# A nanobody at the surface of 2-aminomuconate deaminase

The starting design was a 120-residue nanobody that lay with its third complementarity-determining region (CDR3) along the N-terminal strand of its target, bacterial 2-aminomuconate deaminase. Every structure and binding effect described here was computed, and none was measured.

Target sequence: MKEYRNPSNVYPPTSYTHQIEITGSERLLVLSGQVGRKEDGSVPEDPIEQLDVALENLLRNLQAANMDAQDIVKLTFYHVGEIDTTRRRELIASRLGGHKPCSTLLFITALANPTLKVEIDAWASSSS

Starting nanobody: EVQLAESGGGLVEPGGSLRLSCAASGRIIGILRMGWGRQAPGKQRELVATINSDGSTRYVDSVKGRFTISRDNAKNTVYLQMNSLKPEDTAVYYCNAFYKVGGDTYRYSWGQGTQVTVSS

The two are predicted to dock like this:
Amino acid sequence: MKEYRNPSNVYPPTSYTHQIEITGSERLLVLSGQVGRKEDGSVPEDPIEQLDVALENLLRNLQAANMDAQDIVKLTFYHVGEIDTTRRRELIASRLGGHKPCSTLLFITALANPTLKVEIDAWASSSS
Amino acid sequence: EVQLAESGGGLVEPGGSLRLSCAASGRIIGILRMGWGRQAPGKQRELVATINSDGSTRYVDSVKGRFTISRDNAKNTVYLQMNSLKPEDTAVYYCNAFYKVGGDTYRYSWGQGTQVTVSS
Repeated sequence: MKEYRNPSNVYPPTSYTHQIEITGSERLLVLSGQVGRKEDGSVPEDPIEQLDVALENLLRNLQAANMDAQDIVKLTFYHVGEIDTTRRRELIASRLGGHKPCSTLLFITALANPTLKVEIDAWASSSS
Repeated sequence: EVQLAESGGGLVEPGGSLRLSCAASGRIIGILRMGWGRQAPGKQRELVATINSDGSTRYVDSVKGRFTISRDNAKNTVYLQMNSLKPEDTAVYYCNAFYKVGGDTYRYSWGQGTQVTVSS
């Protein structure tokens, strides 16, 4: 069972949840960082398109474990360079169906390959 | 706890319409978001539409322009008006709620589902 909590004495979150408590027997899924690389190995130039590809790769990993976006408990976003924050927020909300897991957002100097502008870490949990 | 009861499913011809309803009952302190998901045989459940307490909505692209979600906050009820139905819309439709359980704590709940079959 998952309980979502935003303590009243902590600043209110916008597009995430402060904490998710997991109790009882649940499967835990730990994912490697997902980058904006398509199945054919290509990487789009646009950071928003890389974000969309990275989210698709994340959702495909969840599907392989019989999980969906609502099973996500933690996301960590790594961005290199600038990205349109409105388009970013709308894309994430669309891909997650409005689900707001725990989230960390970082803007960093570089990823392992200079063409990469986005990487996403994820943890998921399911009772089934 | 909040219980969700769906109704309005059935058999309809392609191009037809159905209106789904879902009523929330039990201990209701506040419901932040209500919505509809669907699951076709052999497929993963997908969220179709959501509506927040302020009336803002989201839809998956495959139903945009055909489906309309609405909410009656006083009755704790969510509706899905489904127009121009296609065979690809055939699924079990589940009601979903994100609701307050007390203090600063929230949960999701899913209903039992209602079958929608679009077939000639």

Residues are numbered sequentially along each chain, not by an antibody scheme. The binder's D104 and Y106 formed backbone-to-backbone hydrogen bonds with the target's N6 and Y4, respectively. Around this pairing, binder F98 and Y108 rested against target Y4, and binder R107 formed a salt bridge with target E3. Binder T105 hydrogen-bonded to target R5, as did Y108 to target H99. The nanobody's framework also took part, with Q44 against target Q63, and L47 and W110 against target Q70.

Each mutant was built on and compared with the baseline, the best design up to that point.

## CDR1 and the target's N-terminal strand

After L32E, the binder was predicted to hold the target more tightly than the starting design did. Neither leucine nor glutamate at this CDR1 position kept a lasting contact with the target. Elsewhere, binder R58 came to rest on target A93 and binder Y108 on target Q70, so the benefit may have been indirect. L32E became part of the baseline.

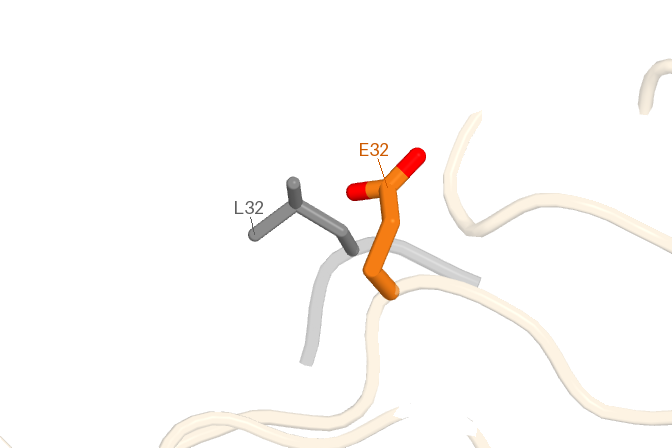
The binder's L32E substitution, with the old side chain in gray and the new one in orange; target residues, otherwise blue, were too distant to draw. Only one of the repeated predictions is pictured each time, with dashes for its possible hydrogen bonds; the text counts only contacts that most of the models share.

The R107K mutant was computed to bind the target more weakly. Lysine at this CDR3 position still touched target M1 and E3, but the salt bridge to E3 was gone. Both side chains are positive, which suggested that arginine's longer reach and forked guanidinium group mattered beyond charge alone. R107 stayed.

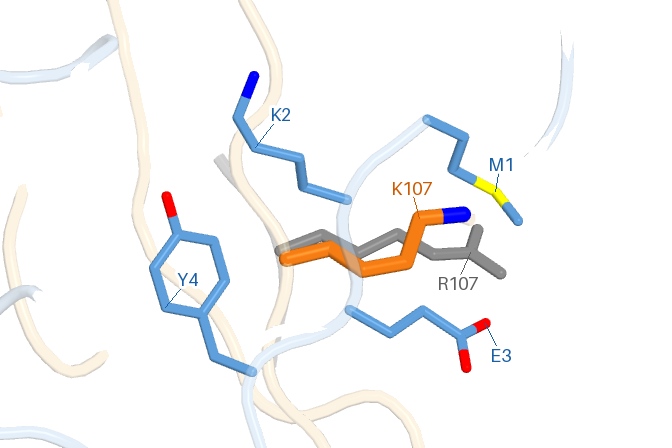
R107K in the binder, beside target M1, K2, E3 and Y4.

The complex with the binder bearing F98H and R107K was likely far looser than with the baseline, as modelled. In the baseline, F98 lay against target Y4 and R107 paired with target E3. The mutant could not be placed reliably, so its contacts were unknown. Since R107K alone had cost less, the smaller, more polar histidine probably added to the damage. Neither substitution was kept.

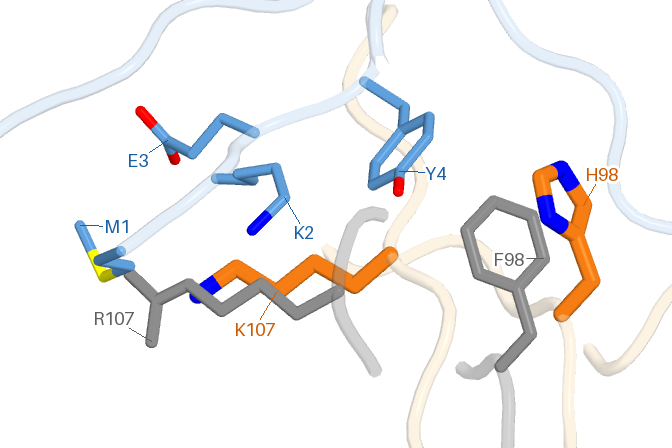
The binder's F98H and R107K, with target M1, K2, E3 and Y4.

## CDR2 and the neighboring face of CDR3

After R58L and F98W, the binder's predicted grip was far looser than the baseline's. R58 in CDR2 had touched target A93, and F98 had touched target Y4, but no trustworthy arrangement emerged for their replacements. Leucine has a shorter reach than arginine and tryptophan needs more room than phenylalanine, so either could have been responsible. Both were dropped.

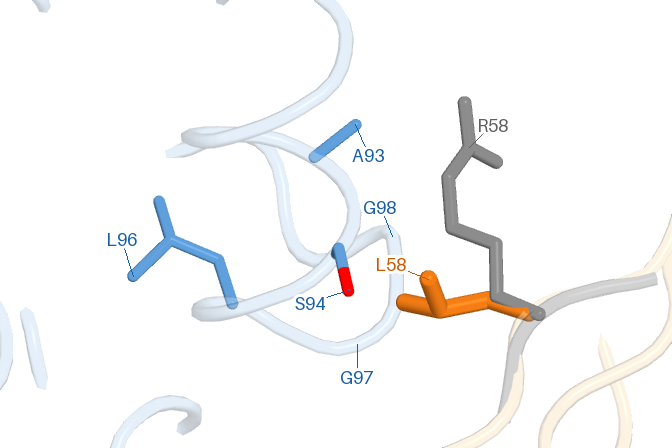
R58L, with the mutant laid onto the earlier design's pose near target A93, S94, L96, G97 and G98.

All told, the N52M mutant was expected to bind more weakly. Neither asparagine nor methionine at this CDR2 site engaged the target steadily. Binder R107 nevertheless lost its contact with target M1, and binder Y108 its hydrogen bond to target H99. The contacts did not reveal how the change spread that far. N52 was retained.

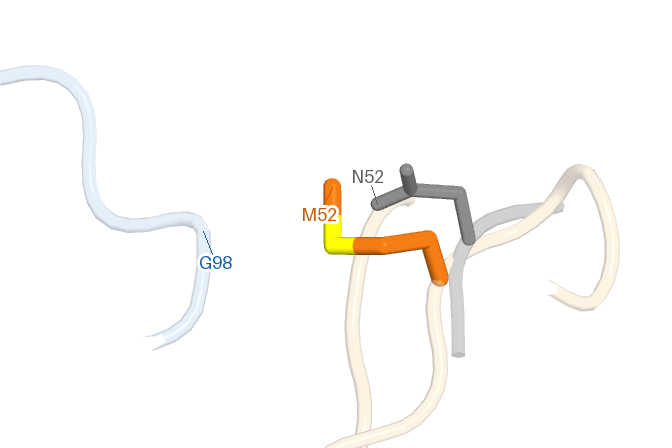
N52M in the binder, near target G98.

With F98L and Y106N in CDR3, the modelled complex was likely much looser than with the baseline. Both original residues had met target Y4, F98 by lying against it and Y106 through a backbone hydrogen bond. The mutant had no dependable binding pose. Two aromatic rings had gone at once, so neither loss could be blamed alone, and the baseline stood.

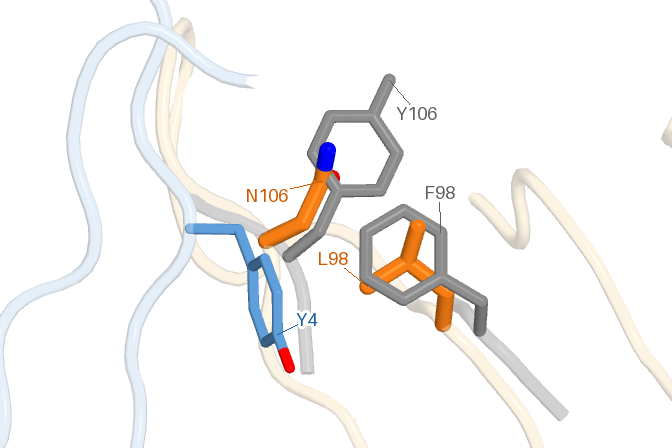
The binder's F98L and Y106N, around target Y4.

After N96R and Y106R, the binder was predicted to hold on far more loosely than the baseline. N96, at the base of CDR3, had hydrogen-bonded to target Q70, while Y106 had paired with the backbone of target Y4. Two long, positive side chains may have been hard to accommodate, but the mutant's placement was too uncertain to show this. The pair was discarded.

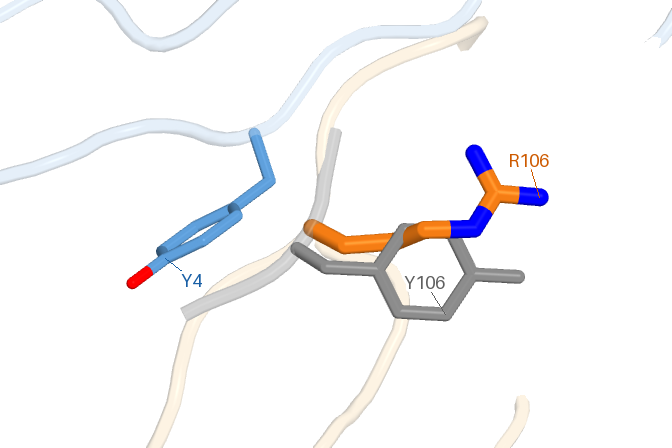
Y106R in the binder, next to target Y4.

The mutant combining R58Y and G102T was computed to bind more strongly. Where arginine had touched only target A93, tyrosine also covered target G97 and G98. Glycines leave their backbone exposed, a surface that can suit a flat ring. Position 102 in CDR3 made no persistent target contact before or after.

Elsewhere, binder Q44 gained contact with target N66. Binder D104 settled against target R5 in place of binder T105, and lost its hydrogen bond to the backbone of target S8. The tyrosine offered a plausible explanation for the gain, but the two substitutions were not separated. Both entered the baseline.

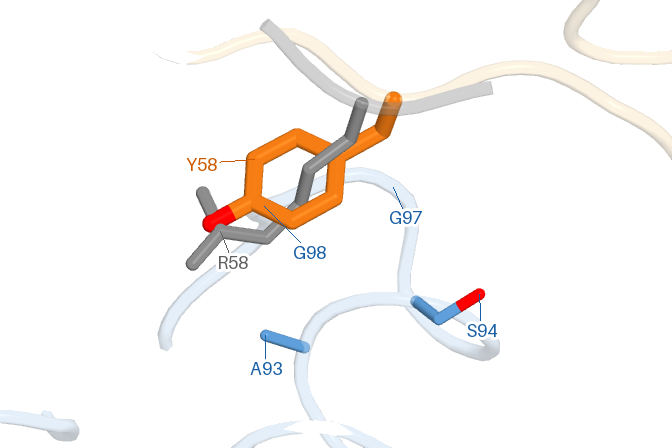
R58Y in the binder, with target A93, S94, G97 and G98.

## Around target Y4 and the glycine loop

The complex with the binder bearing Y108T was predicted to be looser than with the new baseline. This CDR3 tyrosine had spanned target Y4, Q70 and H99 and hydrogen-bonded to H99, whereas threonine only grazed Y4. Threonine has a hydroxyl too, but apparently on too short a side chain to bridge the site. Y108 stayed.

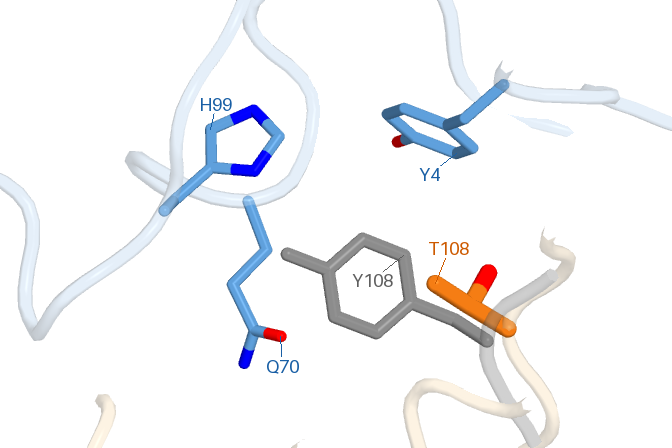
Y108T in the binder, among target Y4, Q70 and H99.

After Y106G, the binder was expected to hold the target about as tightly as the baseline did. Glycine preserved the backbone hydrogen bond with target Y4, although some contacts shifted elsewhere. Position 106 thus seemed to work through its main chain, which made loss of its ring an unlikely sole cause of the earlier double mutants' setbacks. With no gain, Y106G was not adopted.

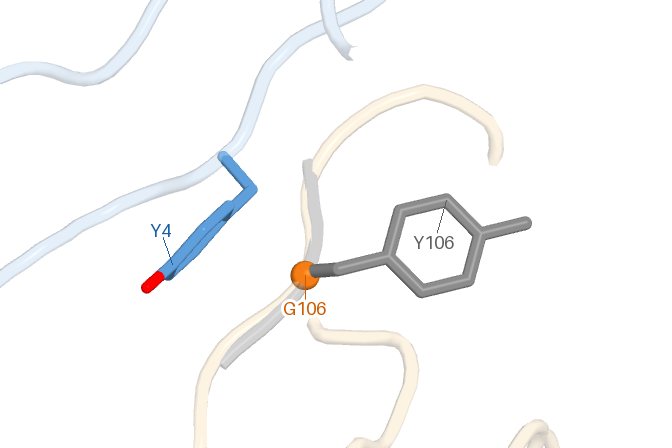
Y106G in the binder, alongside target Y4.

Overall, the Y108D mutant had weaker predicted binding. Aspartate merely brushed target Y4 and gave up the tyrosine's contacts with target Q70 and H99. Binder R45 gained a salt bridge with target D71, and binder L47 a contact with Q70, but these evidently did not compensate. Like threonine, aspartate seemed too short, and it was rejected.

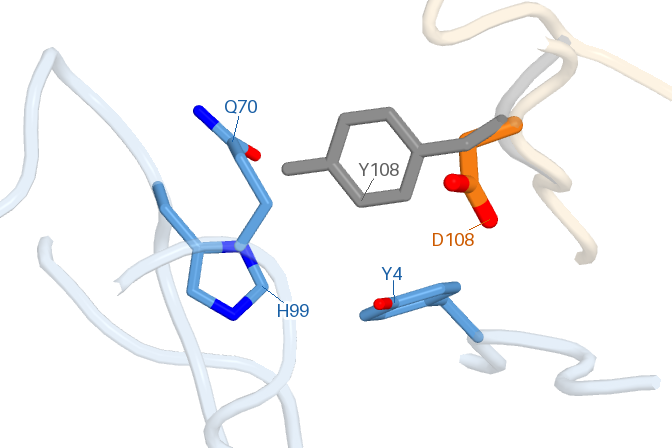
Y108D in the binder, with target Y4, Q70 and H99.

With Y58T, the modelled complex was likely looser than with the baseline. Threonine scarcely reached target A93 and left target G97 and G98 without the tyrosine's cover. Binder N96 also lost its hydrogen bond to target Q70, though binder W110 gained contact there. This single substitution supported the value of a broad side chain at position 58, and Y58 remained.

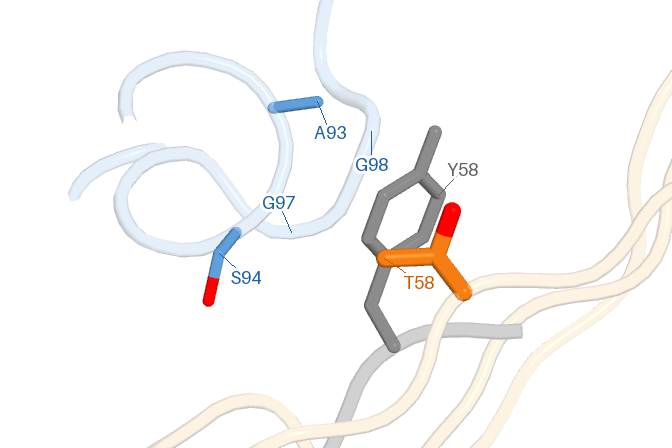
Y58T in the binder, facing target A93, S94, G97 and G98.

## Along CDR3, from target R5 to Q70

After T105Q and Y106F, the binder's computed hold was about as tight as the baseline's. Threonine had touched target E3 and hydrogen-bonded to target R5, whereas glutamine simply leaned on R5. Phenylalanine kept the backbone bond to target Y4. New framework contacts, from binder R45 to target N66 and D71 and from binder L47 to target Q70, may have offset the losses. The baseline was unchanged.

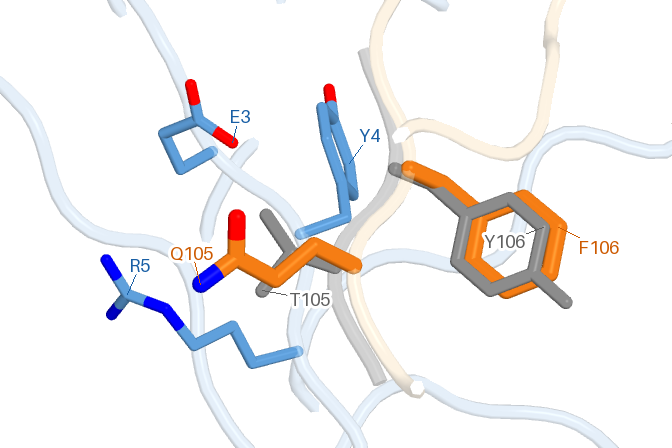
The binder's T105Q and Y106F, along target E3, Y4 and R5.

All told, the N96T mutant was predicted to bind more strongly. Threonine hydrogen-bonded to target Q70, as asparagine had, and binder L47 gained contact with the same glutamine. The compact, branched side chain may have preserved the polar link while allowing a closer fit around Q70. N96T joined the baseline.

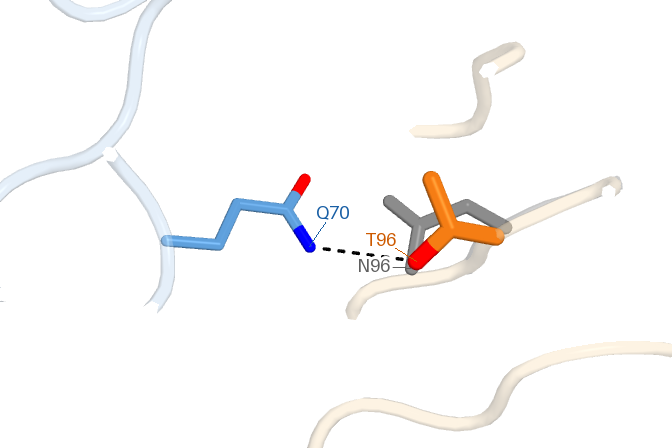
N96T in the binder, beside target Q70.

The complex with the binder bearing T96N and Y108L was expected to be looser than with the baseline. The restored asparagine hardly met target Q70. Leucine kept contact with Q70 but lost target Y4 and H99, including the hydrogen bond. New hydrogen bonds from binder R33 to target Q70 and binder R45 to target N66 did not make up the difference. Because T96N undid a favorable change, leucine's own cost could not be isolated. Neither substitution was kept.

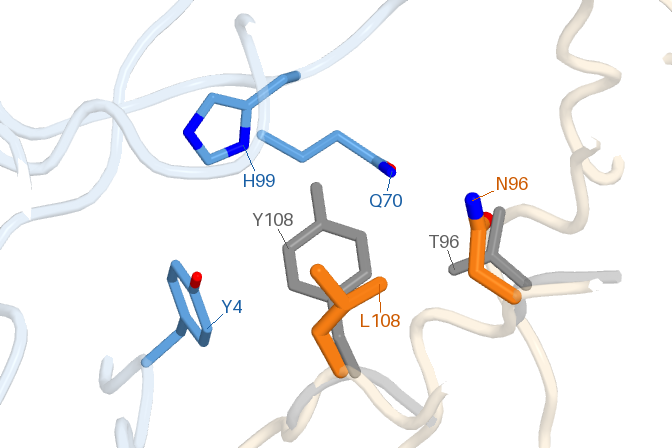
The binder's T96N and Y108L, with target Y4, Q70 and H99.

## The interface as a whole

The best design carried L32E, R58Y, N96T and G102T. Its interface was modelled with confidence, and its predicted binding was far better than the starting design's.

Final nanobody: EVQLAESGGGLVEPGGSLRLSCAASGRIIGIERMGWGRQAPGKQRELVATINSDGSTYYVDSVKGRFTISRDNAKNTVYLQMNSLKPEDTAVYYCTAFYKVTGDTYRYSWGQGTQVTVSS

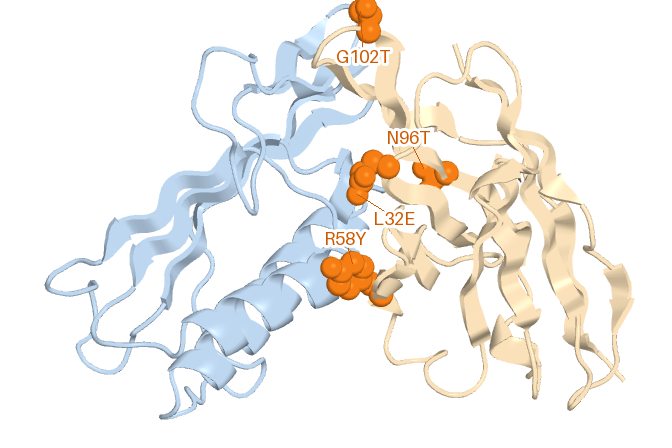
The whole final complex, with the target in pale blue, the binder in pale orange and the side chains that differ from the start as orange spheres.

The predictions favored a binder whose CDR3 paired with the target's N-terminal segment through the backbone at positions 104 and 106. The side chain at 106 mattered less, since glycine and phenylalanine were tolerated. Beside this pairing, they favored arginine at 107 for the salt bridge to target E3, and tyrosine at 108 to span target Y4, Q70 and H99. Phenylalanine against target Y4 was the safest choice at binder position 98: every mutant that replaced it fared far worse, although each carried a second substitution.

Away from the strand, the predictions favored a broad tyrosine ring at binder position 58 over target A93, G97 and G98, a compact hydrogen-bonding threonine at 96 facing target Q70, and glutamate over leucine at 32, outside the direct contacts. They argued against short side chains at binder positions 58 and 108, methionine at 52, the pair of arginines at 96 and 106, and lysine as a stand-in for arginine at 107.